# Mutating a nanobody against an AraC/XylS-type protein

The target is an HTH araC/xylS-type domain-containing protein from Bacteroidota.

Target sequence: MTYYQHIVLNLHRRLYPNEDIRARIIQAKRYIDRHYYLALSLDKMASEVFLSKFHFIRIYRKYYGKTPYAYLKEVRLARAKELLRSGMPIKDVCYAVGFDSIPSFTRLYKEWTGTSPGKQMSNSG

Starting nanobody, numbered sequentially along the chain: QVQLQESGGGLVQAGGSLRLSCAASGSILEFYLVGWYRQAPGKQREFVAISFGGYISYAGSVKGRFTISRDNAKNTVYLQMNSLEPEDTAVYYCNVLDPERLYWGQGTQVTVSA

Predicted structure:
């Protein structure tokens, strides 16, 4: 193996992990964006991008500034806002975006937006 | 970007039936939320029906009379409306929520005469 072949192999190792990690983290965000309505676990999200759970959380937070679960909640609440503004009943919105408890959804929605789901519907239009 | 177009509205006598269609310019996948809404003159838009995955829900005023369905091969959503009443008179809108955006159709008029 020539000196230049050795240099190229070392560069490949450095470039491959970075490109692979970036692609996986982009895929992880897309996966959450497309599957937020399901009962998602961190194990399932990590397995979809071929990472261990703890490696996934650490790298996701490094690249996006928040945990995968925090992002999932934000996606669900943002979609809930759109559906409430469209006139969908609170019960149906809660389940449509992947929450399984109306009281918990109501609390989280108000914490995130400053407005209760009921008031959000009244302000629609 | 998905475009939605409703059709199948018209004038019908009370007790009659209509089938509304909502054709999408792109694919409607099973997990996309599809819905029907209506707006009568001078009133706020109200919920009629939704479907996503295996979940279906109807407004109380239409439950048992209206049926939402979809045909993935045609990228089309349907609303079968039976036992129509004058109070069902409205412009009917479909919507679709994909993972990123909520899209609305332009509406189709349904008029139910006594």
């Amino acid at each position: 193996m020539t000196y230049y072949q050795h240099i190229v192999l070392n560069l490949h190792r450095r470039l491959y992990p970075n490109e692979d990690i970036r692609a996986r983290i982009i895929q992880a965000k897309r996966y959450i964006d497309r599957h937020y309505y399901l009962a998602l676990s961190l194990d399932k999200m990590a397995s979809e991008v071929f990472l261990s759970k703890f490696h996934f959380i650490r790298i996701y937070r490094k690249y996006y500034g928040k945990t995968p679960y925090a992002y999932l909640k934000e996606v669900r609440l943002a979609r809930a806002k759109e559906l409430l503004r469209s006139g969908m009943p609170i019960k149906d919105v809660c389940y449509a975006v992947g929450f399984d408890s109306i009281p918990s959804f109501t609390r989280l929605y108000k914490e995130w937006t400053g407005t209760s789901p009921g008031k959000q519907m009244s302000n629609s239009g | 970007q998905v475009q939605l177009q409703e059709s199948g509205g018209g004038l019908v006598q009370a007790g009659g039936s209509l089938r509304l269609s909502c054709a999408a310019s792109g694919s409607i996948l099973e997990f996309y939320l599809v819905g029907w809404y209506r707006q009568a003159p001078g009133k706020q838009r109200e919920f009629v029906a939704i479907s996503f995955g295996g979940y279906i829900s109807y407004a109380g005023s239409v439950k048992g009379r209206f049926t939402i369905s979809r045909d993935n091969a045609k990228n089309t959503v349907y609303l079968q409306m039976n036992s129509l009443e004058p109070e069902d008179t409205a412009v009917y809108y479909c919507n679709v929520l994909d993972p990123e955006r909520l899209y609305w159709g332009q509406g189709t008029q349904v008029t139910v005469s006594a």

All structures here are computed, and each effect reflects a model's assessment of the interface rather than a measurement.

## Tyr55Glu

Is the CDR2 mutant Tyr55Glu a tighter or a looser binder than the starting design, the first running best?

Prediction: Looser.

The binder's Tyr55 hydrogen-bonds to Asp92 on a target helix. The mutant has no reliable pose, but glutamate would bring negative charge toward that aspartate, so repulsion is a plausible cause. Tyr55 stays.

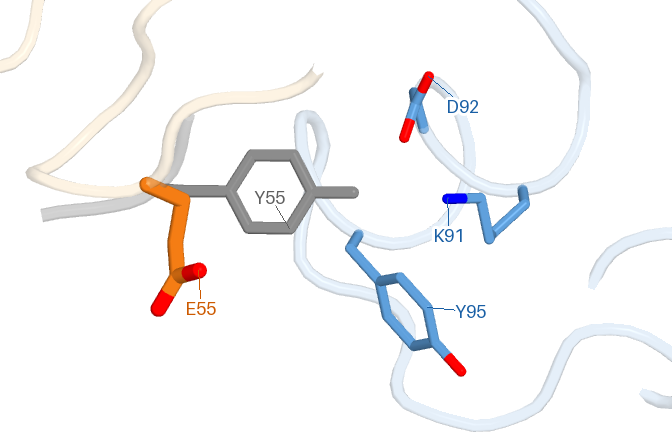
Tyr55Glu laid onto the earlier pose, with the old side chain gray, the new one orange, and target Lys91, Asp92 and Tyr95 blue. These views use one predicted model apiece and draw its polar contacts as dashes; the discussion ignores those that don't recur across predictions.

## Ser57Ala

Claim: the CDR2 mutant Ser57Ala and the running best bind about equally. True or false?

Prediction: False; the mutant binds worse.

The binder's Ser57 also hydrogen-bonds to target Asp92. Alanine lacks the hydroxyl, and the model cannot place this mutant with confidence. The aspartate seems to need a polar partner here, and serine is kept.

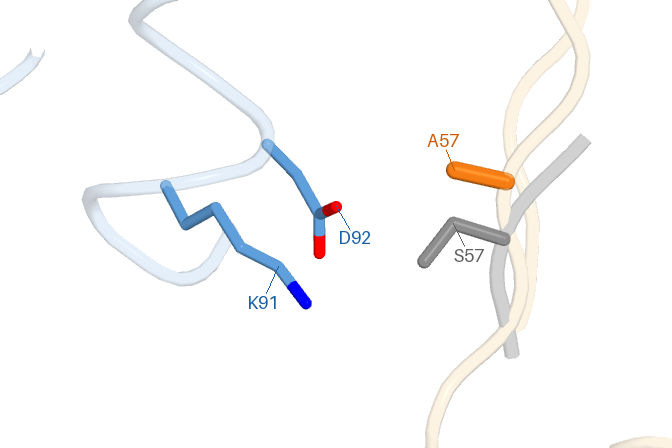
Ser57Ala with target Lys91 and Asp92.

## Leu102Phe

Is Leu102Phe, in CDR3, positive, negative or null for affinity?

Prediction: Null, most likely.

The binder's Leu102 rests against Glu82 on a target helix. Phenylalanine keeps that contact and also reaches target Leu83 and Ser86. The ring evidently fits, but its wider reach brings no clear gain, so leucine remains.

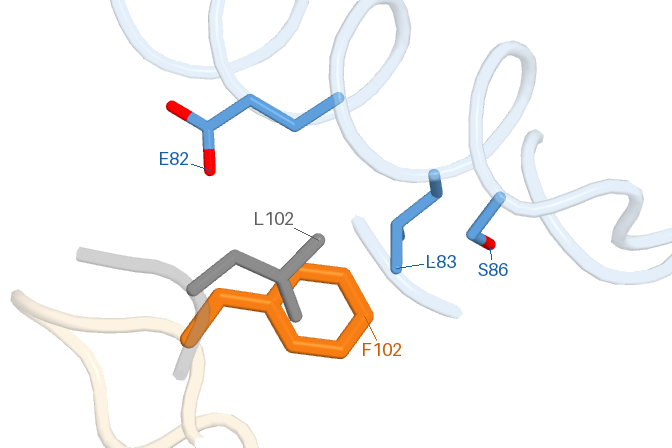
Leu102Phe with target Glu82, Leu83 and Ser86.

## Asn95Phe

Following Asn95Phe, at the base of CDR3, how does the nanobody compare with the running best?

Prediction: It binds worse.

The binder's Asn95 only grazes target Ser86, and the mutant yields no trustworthy pose. So faint a contact explains little, though a bulky ring may crowd this spot or disturb CDR3. The mutation is dropped.

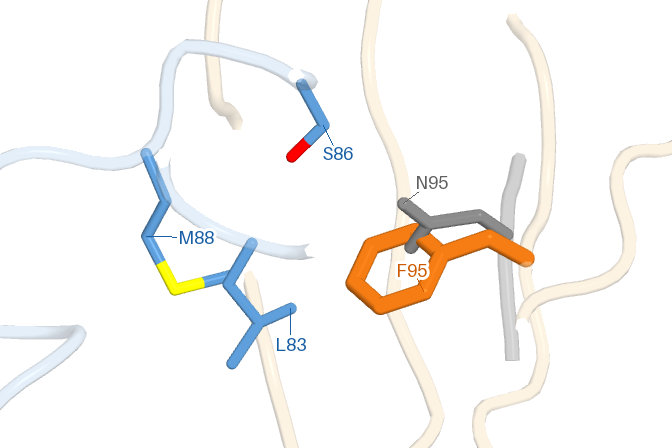
Asn95Phe with target Leu83, Ser86 and Met88.

## Glu100Gln

Does Glu100Gln, in CDR3, give a tighter or a looser binder than the running best?

Prediction: Looser.

The binder's Glu100 just brushes target Arg79. Glutamine has nearly the same shape but no charge, and the mutant's placement is uncertain. Attraction to the target's arginines may matter more than the light contact suggests. Glu100 stays.

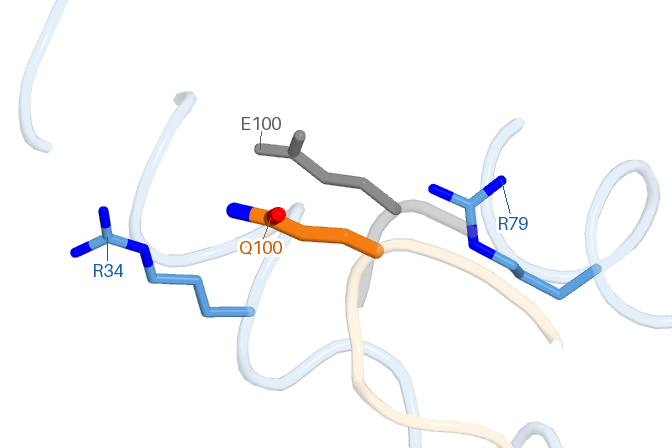
Glu100Gln with target Arg34 and Arg79.

## Leu102Val

True or false: the CDR3 mutant Leu102Val binds about as well as the running best?

Prediction: False; it binds worse.

The binder's leucine lies against target Glu82, whereas the valine mutant has no dependable pose. Since phenylalanine is tolerated, valine may be too short to cover the same stretch of helix. Leucine is retained.

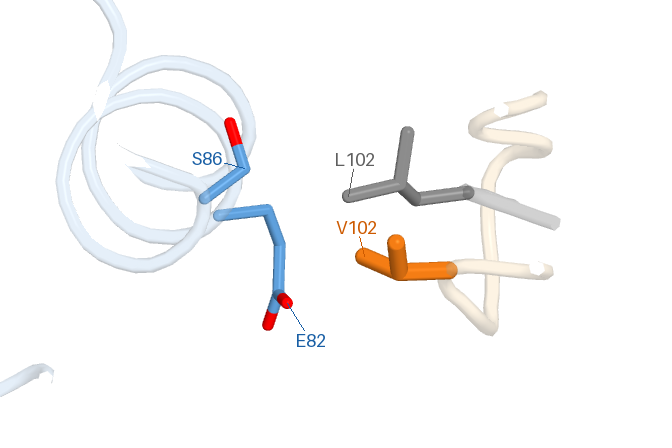
Leu102Val with target Glu82 and Ser86.

## Arg101Thr

How would you rate Arg101Thr, in CDR3, for affinity: positive, negative or null?

Prediction: Probably null.

The binder's Arg101 has only a glancing contact with target Glu82, and threonine makes no lasting contact with the target. Despite their opposite charges, the original pair seems to contribute little. With nothing gained, Arg101 stays.

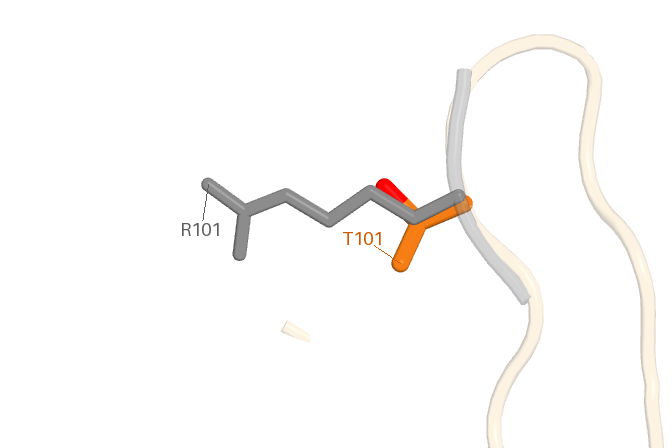
Arg101Thr, with no target residue close enough to be drawn.

## Ser57Glu

With Ser57Glu in CDR2, how does binding compare with that of the running best?

Prediction: It is weaker.

The binder's serine hydrogen-bonds to target Asp92, and the glutamate mutant cannot be positioned reliably. A charged carboxylate cannot donate that bond and would probably repel the aspartate, so polarity alone appears insufficient. Ser57 remains.

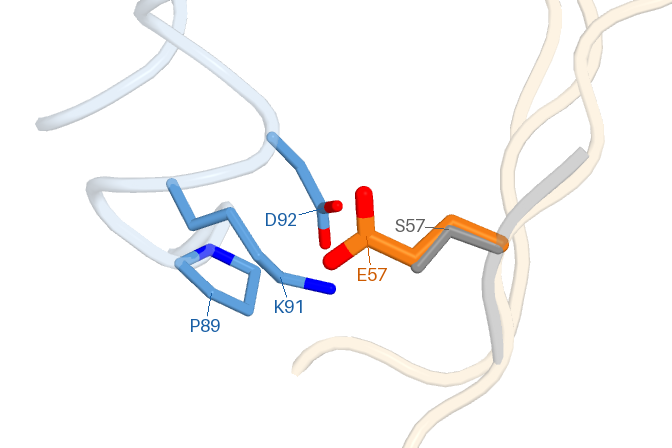
Ser57Glu laid onto the earlier pose, with target Pro89, Lys91 and Asp92.

## Pro99Asp

Relative to the running best, is the CDR3 mutant Pro99Asp a tighter or a looser binder?

Prediction: Neither; affinity is about the same.

The binder's Pro99 sits against target Arg34, and its backbone hydrogen-bonds to target Arg79. Aspartate retains only a light touch on Arg79.

Other contacts shift too. Binder Phe31, Phe52 and Leu97 pick up target Arg34, Tyr37 and Glu82, respectively, while binder Leu33, Ile50 and Phe52 let go of target Met88, Asp92 and Tyr95. These gains and losses may cancel out. Proline stays.

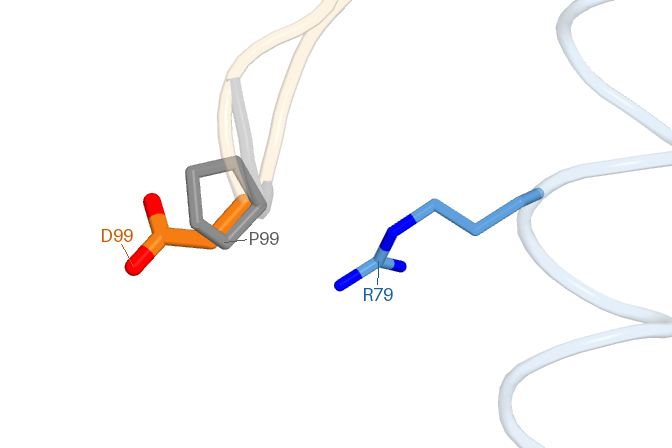
Pro99Asp with target Arg79, the old binder laid onto the new pose.

## Leu33Glu

Claim: Leu33Glu, in CDR1, leaves binding about level with the running best. True or false?

Prediction: False; the mutant binds worse.

The binder's Leu33 nestles against the target's hydrophobic Leu83 and Met88. No convincing pose emerges with glutamate, probably because a charge would have to shed water to sit on this nonpolar patch. Leu33 is kept.

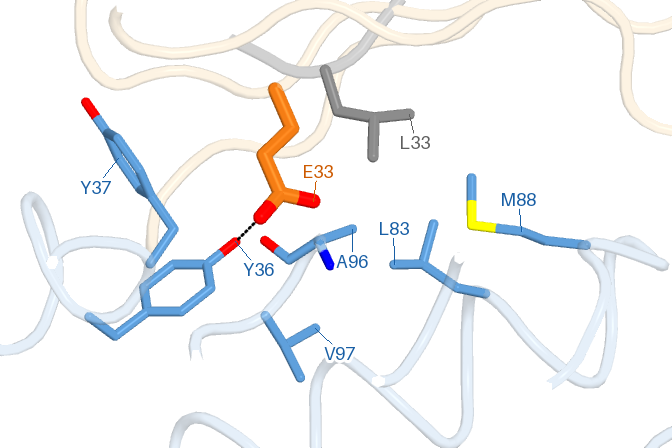
Leu33Glu with target Tyr36, Tyr37, Leu83, Met88, Ala96 and Val97.

## Leu102Arg

Is the effect of Leu102Arg, in CDR3, on affinity positive, negative or null?

Prediction: Negative, most likely.

Because the binder's Leu102 touches target Glu82, arginine might seem a natural partner, yet the model finds no confident arrangement. Taken with phenylalanine and valine, this suggests that the position needs a sizeable nonpolar side chain more than an opposite charge. Leucine stays.

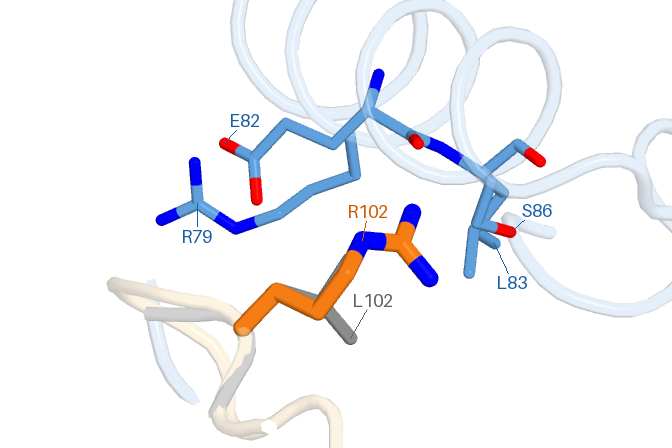
Leu102Arg laid onto the earlier pose, with target Arg79, Glu82, Leu83 and Ser86.

## Leu97Phe

Following Leu97Phe, in CDR3, how does the nanobody compare with the running best?

Prediction: It binds far better.

The binder's Leu97 leans on target Leu83, while phenylalanine spans both Leu83 and Arg79, a helical turn apart. A flat ring can lie against both leucine and arginine, so it plausibly fills this space more completely.

Nearby, binder Pro99 leaves target Arg34, settles against target loop residues Tyr36 and Tyr37, and gains a backbone hydrogen bond to Tyr36. That shift may supply part of the benefit. This mutant becomes the running best.

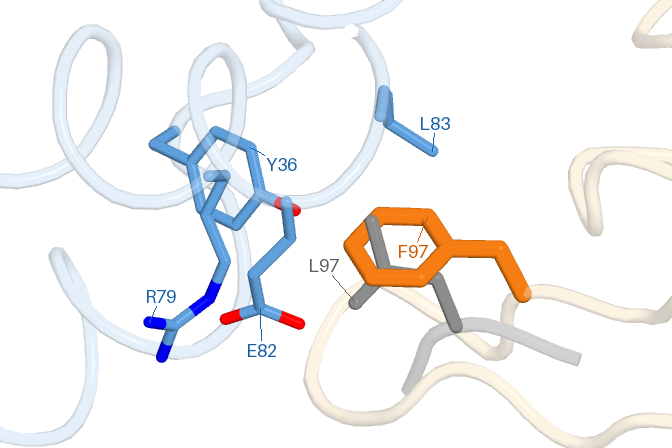
Leu97Phe with target Tyr36, Arg79, Glu82 and Leu83.

## Phe97Val

Is the CDR3 mutant Phe97Val a tighter or a looser binder than the running best?

Prediction: Far looser.

The binder's Phe97 covers target Arg79 and Leu83, but with valine the complex has no reliable pose. Valine, leucine and phenylalanine are all hydrophobic, so size and shape probably set them apart. Phe97 is retained.

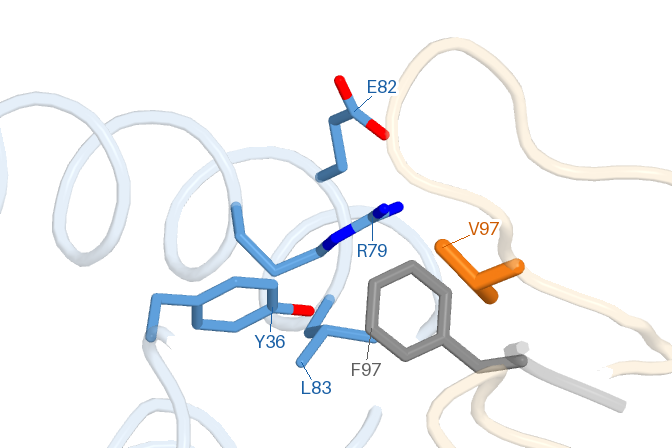
Phe97Val with target Tyr36, Arg79, Glu82 and Leu83.

## Glu100Leu

True or false: the CDR3 mutant Glu100Leu and the running best bind about equally?

Prediction: False; the mutant binds worse.

In the running best, binder Glu100 forms a salt bridge with target Arg34. Leucine loses it and instead makes a backbone hydrogen bond to target Arg79. Both neutral replacements tried here fare worse, which points to the negative charge as the useful feature. Glutamate stays.

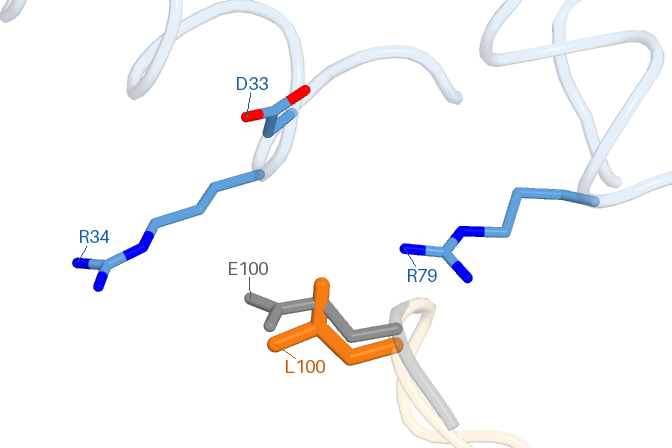
Glu100Leu with target Asp33, Arg34 and Arg79.

## Pro99Ile

Would you call Pro99Ile, in CDR3, positive, negative or null for affinity?

Prediction: Strongly positive, most likely.

The binder's Pro99 lies against target Tyr36 and Tyr37, with backbone hydrogen bonds to target Tyr36 and Arg79. Isoleucine keeps all of these and also reaches target Arg34. In CDR1, binder Tyr32 takes over from binder Phe31 against target Tyr37 and hydrogen-bonds to the backbone of target Ala96.

Aspartate brought no gain on the earlier design, so isoleucine's nonpolar bulk probably matters more than the removal of proline, though the CDR1 shift may also help. This mutant becomes the running best.

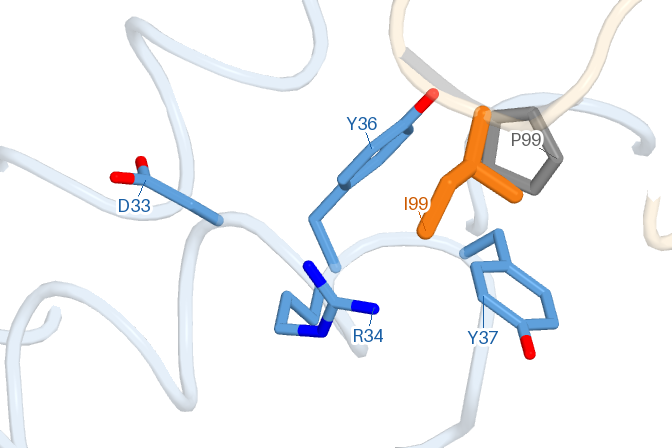
Pro99Ile with target Asp33, Arg34, Tyr36 and Tyr37.

## Ser57Arg

After Ser57Arg, in CDR2, how does binding compare with that of the running best?

Prediction: It is comparable.

The binder's serine hydrogen bond to target Asp92 gives way to a salt bridge and packing with the same residue, but arginine also comes close to the positively charged target Lys91. Binder Phe52 gains contact with target Met88, while binder Tyr55 stops packing against target Asp92 and Tyr95.

The benefits and costs seem to balance. Unlike alanine and glutamate, serine and arginine can both donate a hydrogen bond to the aspartate. Serine is kept.

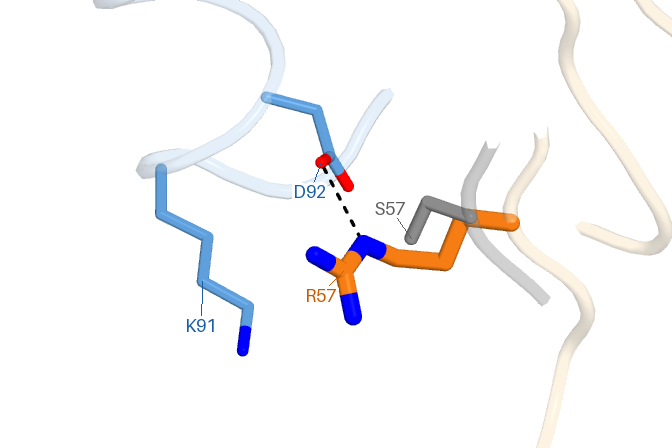
Ser57Arg with target Lys91 and Asp92.

## What this target wants from a binder

The best design overall is Leu97Phe/Pro99Ile, which has a confidently modelled interface and is predicted to bind far better than the start.

Final sequence: QVQLQESGGGLVQAGGSLRLSCAASGSILEFYLVGWYRQAPGKQREFVAISFGGYISYAGSVKGRFTISRDNAKNTVYLQMNSLEPEDTAVYYCNVFDIERLYWGQGTQVTVSA

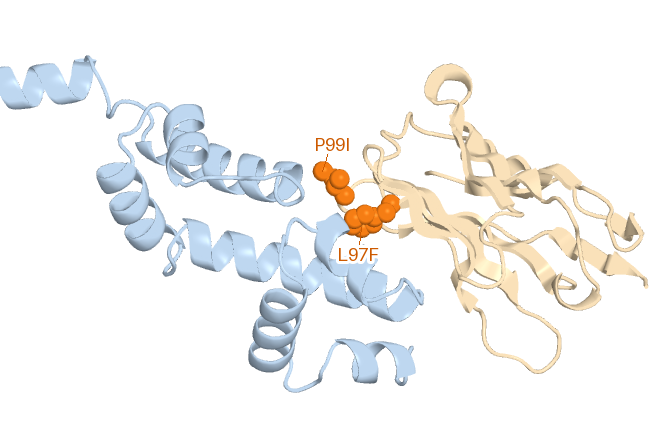
The whole final complex, with the target pale blue, the binder pale orange, and the side chains that differ from the start as orange spheres.

The predictions favor substantial hydrophobic side chains in the binder's CDR3: an aromatic ring at 97 against target Arg79 and Leu83, and isoleucine at 99 against target Arg34, Tyr36 and Tyr37. They also favor leucine or phenylalanine at binder position 102 and a negative charge at 100, although neither position is among the final model's main contacts.

Outside CDR3, they favor keeping binder Leu33 by target Met88 and offering hydrogen-bond donors to target Asp92, with tyrosine at binder position 55 and serine or arginine at 57. Binder Tyr32, Ile50 and Phe52 and framework residues Tyr37, Phe47 and Trp104 complete the modelled interface, but their preferences are untested.

On the binder, the predictions argue against glutamate at 33, 55 or 57, alanine at 57, phenylalanine at 95, valine at 97 or 102, arginine at 102, and loss of the charge at 100.